Student: The starting design is a nanobody against a metal-sensitive transcriptional repressor from Thermosporothrix, possibly just one domain of it.

Target: MKEQERYEYLRRQIRKECKRIRQLLRDGVTPEHARTIRRCNQRIAQCVLQLDQCIGRDRTDDILARIYIRLGLVNVNVRSLTPSVIAEIHE

Nanobody: QVQLVESGGGLVQAGGSLRLSCAASGSIDTLFVVGWYRQAPGKQREVVATSRLLGATNYADSVKGRFTISRDNDKNTVDLQMNNLKPEDTADYYCRAAELNRDGSLKTYWGQGTQVTVSS

How does it sit?

Tutor: The structures and binding effects here are all predicted, not measured. Numbering runs sequentially along each chain, without an antibody scheme.

The nanobody lies against a mostly helical surface. In CDR1, Phe32 rests on target Leu64, Ala65 and Tyr68. In CDR2, Arg52, Leu54 and Ala56 meet target Val48, Val78 and Ala45, respectively. In CDR3, Leu100 covers target Ala65, Ile69 and Val74, and Leu106 covers Asp61 and Ala65. The binder's Arg52 and Arg96 both form salt bridges to target Asp61.

Student: Binder Gly55 grazes target Asn41 and Tyr68, and Gly104 grazes Ala65 and Ile69. Are Gly55→Thr and Gly104→Ile together a help, a hindrance, or neither?

Tutor: A predicted hindrance, with no reliable pose. Branched side chains may crowd these loops or restrict their backbones, but either swap could be responsible.

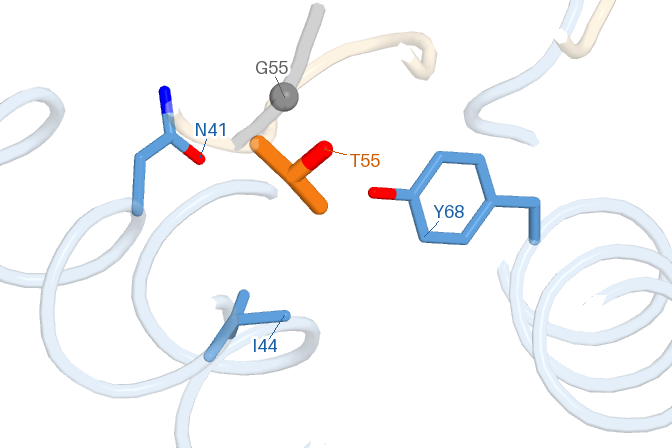
Gly55→Thr near target Asn41, Ile44 and Tyr68, with the old side chain gray, the new one orange and target residues blue. Dashes in these pictures mark polar contacts in a single prediction; some don't hold up in repeat predictions, and the text doesn't count them.

Student: What is the expected outcome of Phe32→Tyr, where the ring rests on target Leu64, Ala65 and Tyr68?

Tutor: Probably diminished binding, and the placement becomes uncertain. The added hydroxyl may lack room or a hydrogen-bond partner in this largely nonpolar patch.

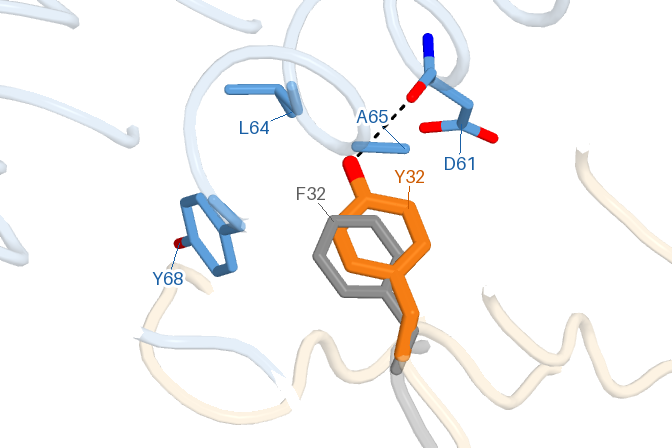
Phe32→Tyr with target Asp61, Leu64, Ala65 and Tyr68.

Student: Arg52 touches target Val48 and pairs with Asp61, while Gly55 skims Asn41 and Tyr68. True or false: Arg52→Ser with Gly55→Thr would outperform the working design.

Tutor: False, it is predicted to underperform, without a convincing pose. Serine cannot replace that salt bridge, though the threonine may also contribute.

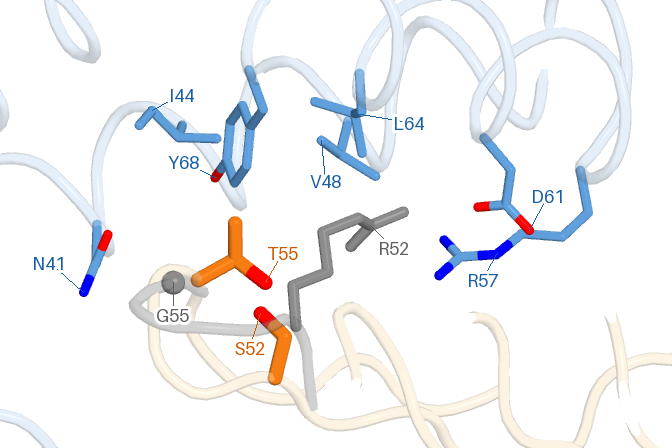
Arg52→Ser and Gly55→Thr near target Asn41, Val48, Asp61 and Tyr68.

Student: Leu106 lies against target Asp61 and Ala65. Does Leu106→Phe lose or gain affinity?

Tutor: It loses predicted affinity, and no dependable pose emerges. A broad, rigid ring may fit poorly against the helix here.

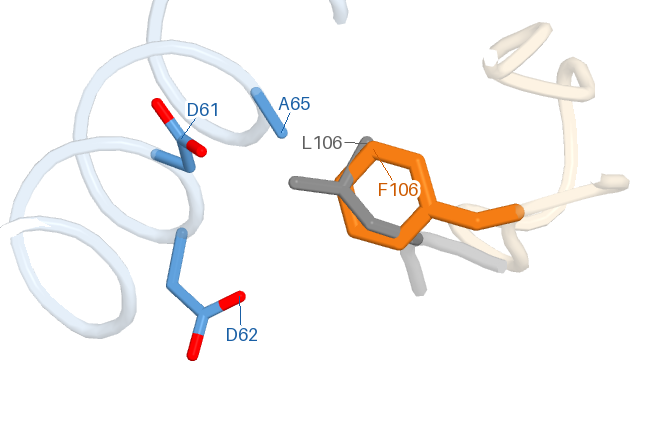
Leu106→Phe beside target Asp61, Asp62 and Ala65.

Student: In CDR2, Leu53 brushes target Tyr68 and Leu54 contacts Val78. Should I expect Leu53→Glu with Leu54→Phe to boost binding?

Tutor: No, expect a decline, with the docking unresolved. Either a charge near nonpolar surface or the larger ring could be the cause.

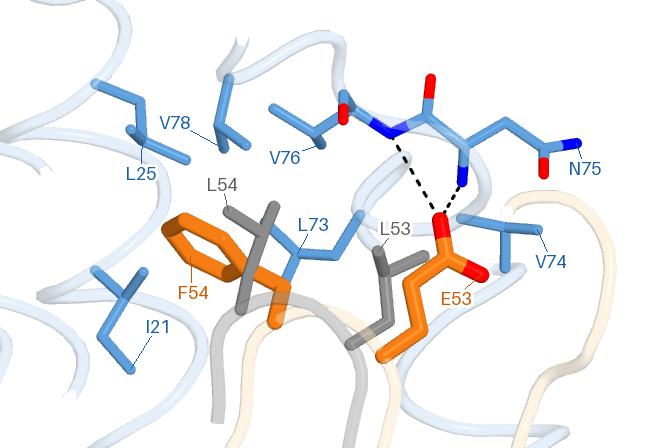
Leu53→Glu and Leu54→Phe near target Leu73, Val74 and Val78.

Student: Gly104 only skirts target Ala65 and Ile69. Up, down, or flat: binding after Gly104→Lys?

Tutor: About flat in the prediction. Lysine leans on target Ile69, Arg96 gains a salt bridge to target Asp58, and Leu106 reaches Asp62. However, Arg52 leaves target Val48 and Leu100 leaves Ala65, so the changes may cancel. The starting sequence remains the working design.

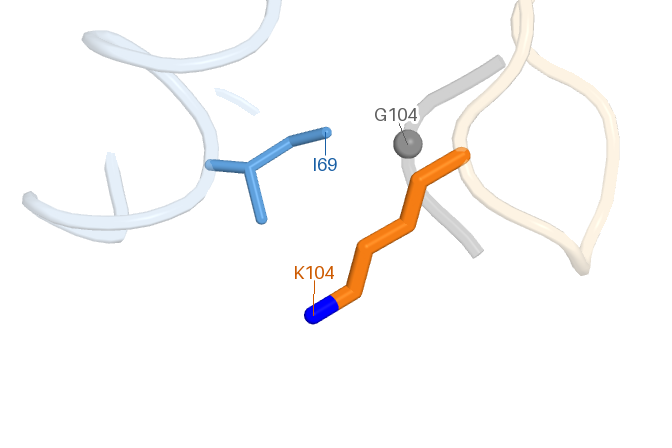
Gly104→Lys beside target Ile69.

Student: Arg96 forms a salt bridge with target Asp61. What is your verdict on Arg96→Val?

Tutor: A hindrance in the model, which cannot place the binder confidently. Valine has neither the reach nor the charge to engage that aspartate, a likely explanation.

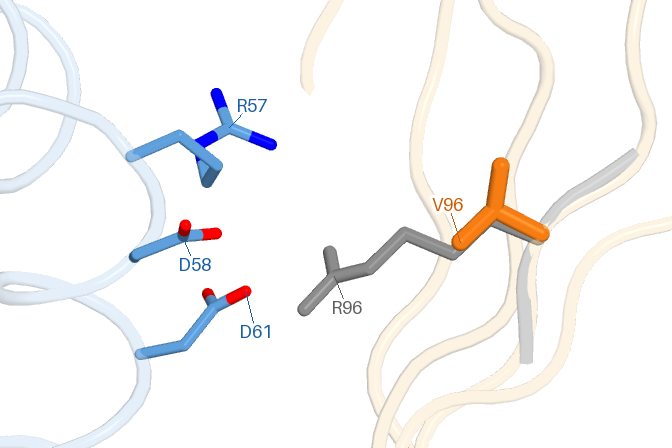
Arg96→Val laid onto the earlier design's pose, with target Arg57, Asp58 and Asp61.

Student: Thr108 in CDR3 has no consistent contact with the target. What outcome is expected from Thr108→Tyr?

Tutor: Probably improved binding. Tyrosine lies against target Asp58 and hydrogen-bonds to its backbone. Arg96 also pairs with target Asp58, though Leu100 loses Ala65. The longer side chain seems to span a gap that threonine cannot. This becomes the working design.

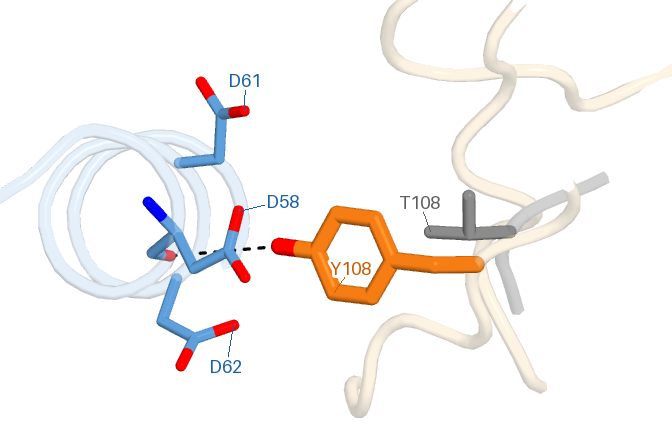
Thr108→Tyr near target Asp58, Asp61 and Asp62.

Student: True or false: Tyr108→Ser, replacing that ring and its hydrogen bond at target Asp58, would outperform the working design.

Tutor: False, it is predicted to fall far behind, with no trustworthy pose. Serine keeps a hydroxyl but presumably cannot deliver it to the target. That alone doesn't explain the uncertain pose, since threonine allowed docking without a steady contact.

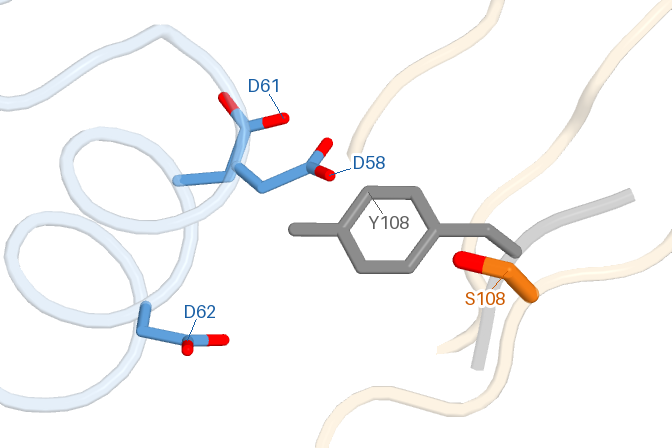
Tyr108→Ser near target Asp58, Asp61 and Asp62.

Student: Phe32 covers target Leu64, Ala65 and Tyr68, and Leu106 meets Asp61 and Ala65. Does Phe32→Lys with Leu106→Arg lose or gain affinity?

Tutor: It loses a great deal of predicted affinity, and the pose is unsettled. Positive charges might suit the nearby aspartates, but lysine gives up the ring's broad nonpolar contact. The two effects cannot be separated.

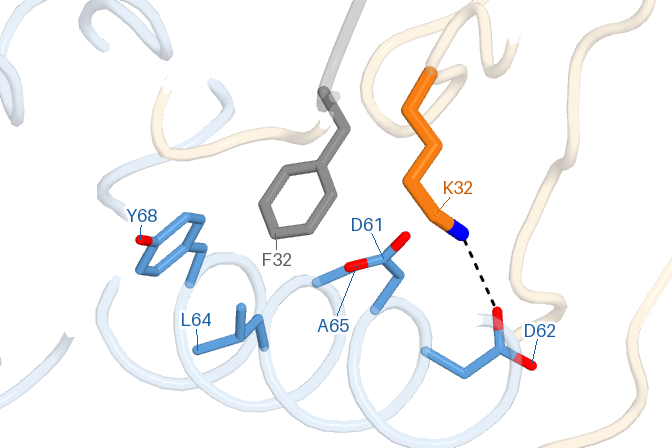
Phe32→Lys with target Asp61, Asp62, Leu64, Ala65 and Tyr68.

Student: With Phe32 on that same patch and Tyr108 on target Asp58, should I expect a boost from Phe32→Asp plus Tyr108→Lys?

Tutor: No, expect a steep decline and no clear placement. Two aromatic contacts go at once, and the new aspartate may be repelled by target Asp61.

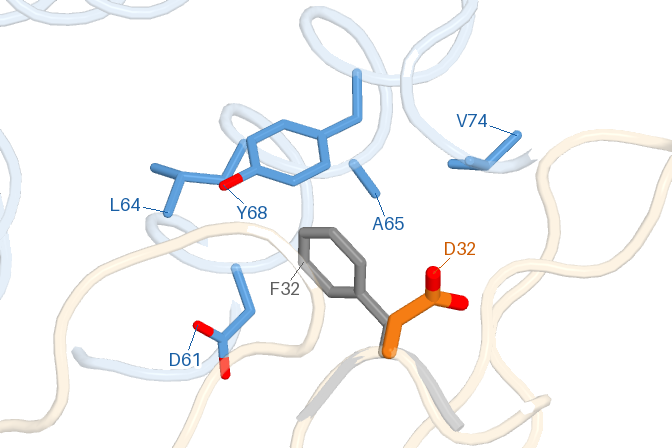
Phe32→Asp laid onto the earlier design's pose, with target Asp61, Leu64, Ala65 and Tyr68.

Student: Phe32 and Leu106 flank target Ala65, and Leu106 also touches Asp61. Up, down, or flat after Phe32→Leu with Leu106→Glu?

Tutor: Far down, by prediction, with the docking in doubt. Leucine may underfill the ring's space, and glutamate would bring negative charge to an acidic stretch. Either could matter.

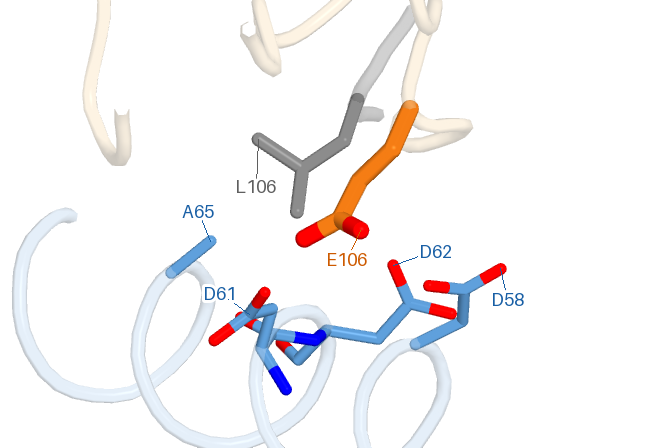
Leu106→Glu laid onto the earlier design's pose, with target Asp58, Asp61, Asp62 and Ala65.

Student: Is Leu106→Lys alone, at that contact with target Asp61 and Ala65, a help, a hindrance, or neither?

Tutor: Neither, really, as modelled. Lysine keeps both contacts and adds a salt bridge to target Asp62. Phe32 reaches target Asp61, Thr50 hydrogen-bonds to Arg57, and the Leu54 backbone bonds to Tyr68, but Tyr108 stops resting on Asp58. Lysine's flexible stem apparently stands in for leucine without a net gain, so the working design keeps Leu106.

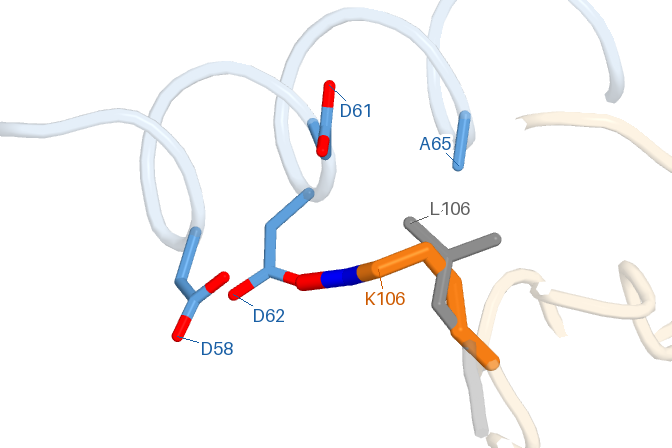
Leu106→Lys with target Asp58, Asp61, Asp62 and Ala65.

Student: Arg52 touches target Val48 and pairs with Asp61, but also sits near the like charge of target Arg57. What is expected from Arg52→Met?

Tutor: Probably diminished binding. Methionine settles on target Leu64. Ala56 gains target Asn41, Asn58 gains Val48 and Arg96 pairs with Asp61, while framework Val47 loses target Arg57. In this design, the lost salt bridge seems to outweigh any relief from repulsion.

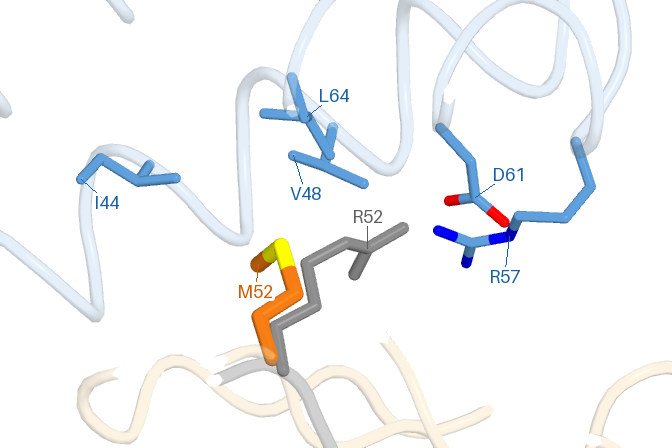
Arg52→Met among target Ile44, Val48, Arg57, Asp61 and Leu64.

Student: Phe32 still rests on target Leu64, Ala65 and Tyr68. True or false: with Tyr108 present, Phe32→Tyr would outperform the working design.

Tutor: False, it is predicted to do far worse, again without a credible pose. The hydroxyl seems poorly tolerated in both backgrounds.

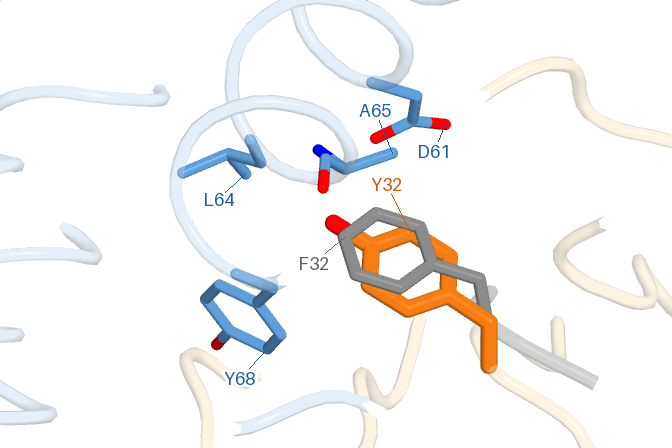
Phe32→Tyr against target Asp61, Leu64, Ala65 and Tyr68.

Student: Arg96 pairs with target Asp58, and Leu100 covers Ile69 and Val74. Does Arg96→Lys with Leu100→Ile lose or gain affinity?

Tutor: The predicted loss is large, and no firm pose remains. Charge and hydrophobicity are preserved, so shape may matter: lysine is shorter than arginine, and isoleucine branches nearer the backbone. Neither swap is isolated.

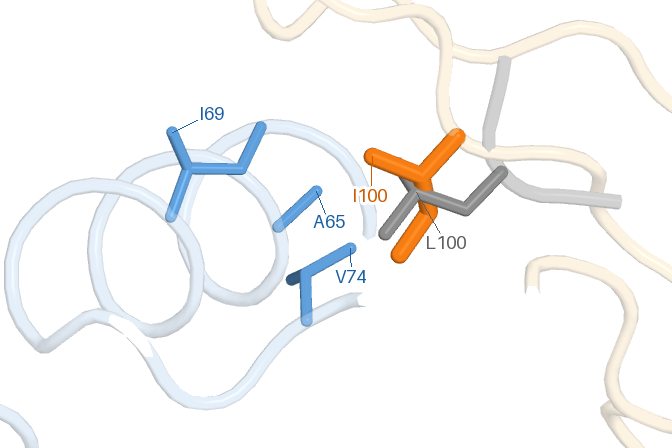
Leu100→Ile near target Ala65, Ile69 and Val74.

Student: Val33 in CDR1 sits against target Asp61. Should I expect Val33→Lys to boost binding?

Tutor: Yes, a boost is likely. Lysine keeps the contact and adds a salt bridge, plausibly suiting the carboxylate better than valine. The pose shifts: Thr30 meets target Val74, Phe32 meets Asp61 and Leu53 meets Tyr68. Val47 leaves target Arg57, Arg96 loses its bridge to Asp58, and Tyr108 no longer rests on that aspartate. Lys33 joins the working design.

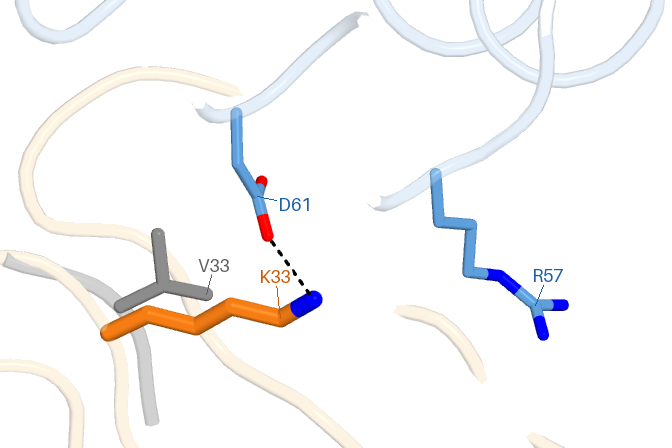
Val33→Lys beside target Arg57 and Asp61.

Student: Binder Arg52 now touches target Val48 and bridges target Asp52 and Asp61, while Ala56 meets Ala45 and Leu49. Up, down, or flat after Arg52→Asp with Ala56→Val?

Tutor: Far up, the prediction says. The binder's new Asp52 touches and hydrogen-bonds to target Tyr68, while Val56 nestles against Asn41, Ile44 and Ala45. The pose shifts again. Val47 regains target Arg57, and Leu54 reaches Leu73, moving its backbone hydrogen bond from Tyr68 to Asn41. Gly55 loses its backbone bond to target Asn41, and Thr30 leaves Val74.

Perhaps Lys33 pairing with target Asp61 frees position 52 for another role, while valine fills more space against the helix. Neither swap can take sole credit, and both enter the working design.

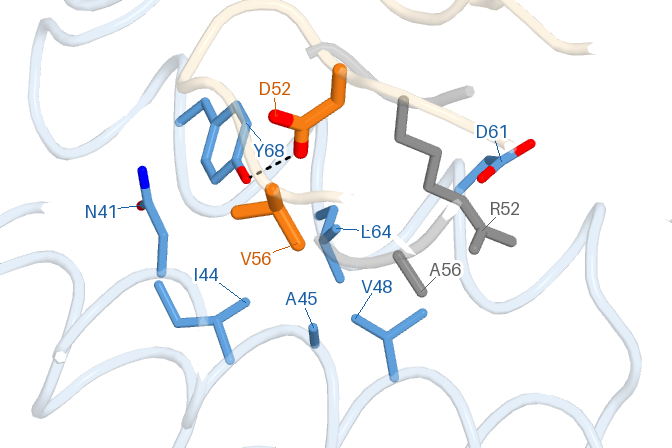
Arg52→Asp and Ala56→Val with target Asn41, Ile44, Ala45, Asp61 and Tyr68.

Student: In this pose, Tyr108 lies on target Asp58 and hydrogen-bonds to Asp61. What is your verdict on Tyr108→Thr?

Tutor: A predicted hindrance. Threonine makes no lasting target contact, and although Arg96 gains a bridge to target Asp61, that apparently doesn't compensate. Tyrosine stays.

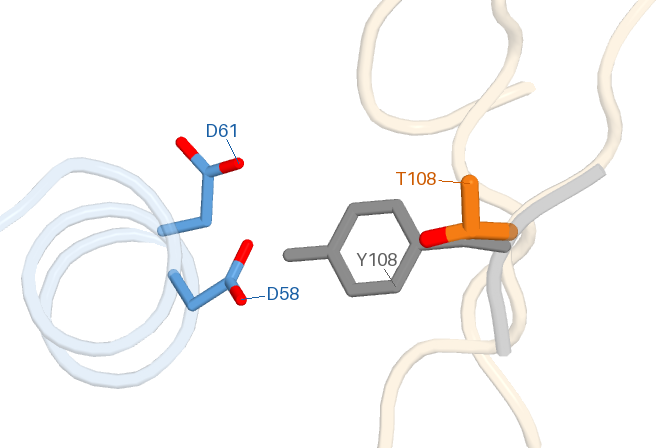
Tyr108→Thr near target Asp58 and Asp61.

Student: Which design comes out best overall?

Tutor: The one carrying Val33→Lys, Arg52→Asp, Ala56→Val and Thr108→Tyr. It has a confidently modelled interface and is predicted to bind far better than the start.

Final sequence: QVQLVESGGGLVQAGGSLRLSCAASGSIDTLFKVGWYRQAPGKQREVVATSDLLGVTNYADSVKGRFTISRDNDKNTVDLQMNNLKPEDTADYYCRAAELNRDGSLKYYWGQGTQVTVSS

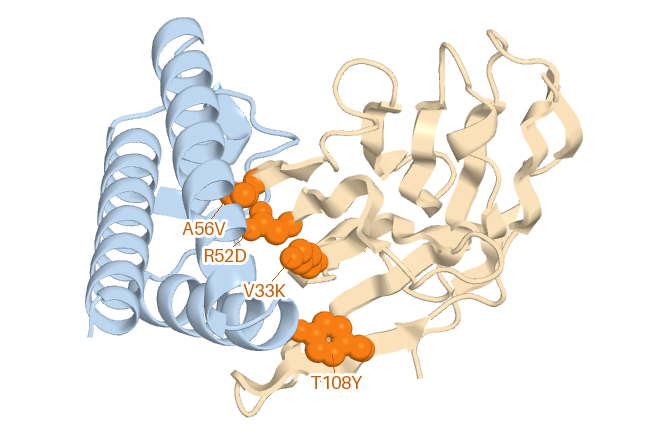
The whole final complex, target pale blue and binder pale orange, with side chains that differ from the start as orange spheres.

Student: What does this target want from a binder?

Tutor: The predictions favor a nonpolar center with positive charges at its acidic edge. Binder Phe32 covers target Leu64, Ala65 and Tyr68, with Leu100 on Ile69 and Val74, and Leu106 on Asp61 and Ala65. Binder Lys33 pairs with target Asp61 and Arg96 with Asp58, while Tyr108 supplies a long aromatic side chain that reaches both aspartates.

In CDR2, they favor Asp52 and Val56 together, with Lys33 present: a hydrogen-bond partner for target Tyr68 and a compact hydrophobic group for Asn41, Ile44 and Ala45. Binder Leu53 and Leu54 cover the surface around target Tyr68, Leu73 and Val74.

Single swaps argue against tyrosine at binder position 32, valine at 96, phenylalanine at 106, short side chains at 108, and methionine at 52 in the earlier pose. Charges at 32, threonine at 55 and glutamate at 106 also look unfavorable, though only in combinations. Lysine at 104 or 106 is tolerated, but its extra contacts bring no predicted gain.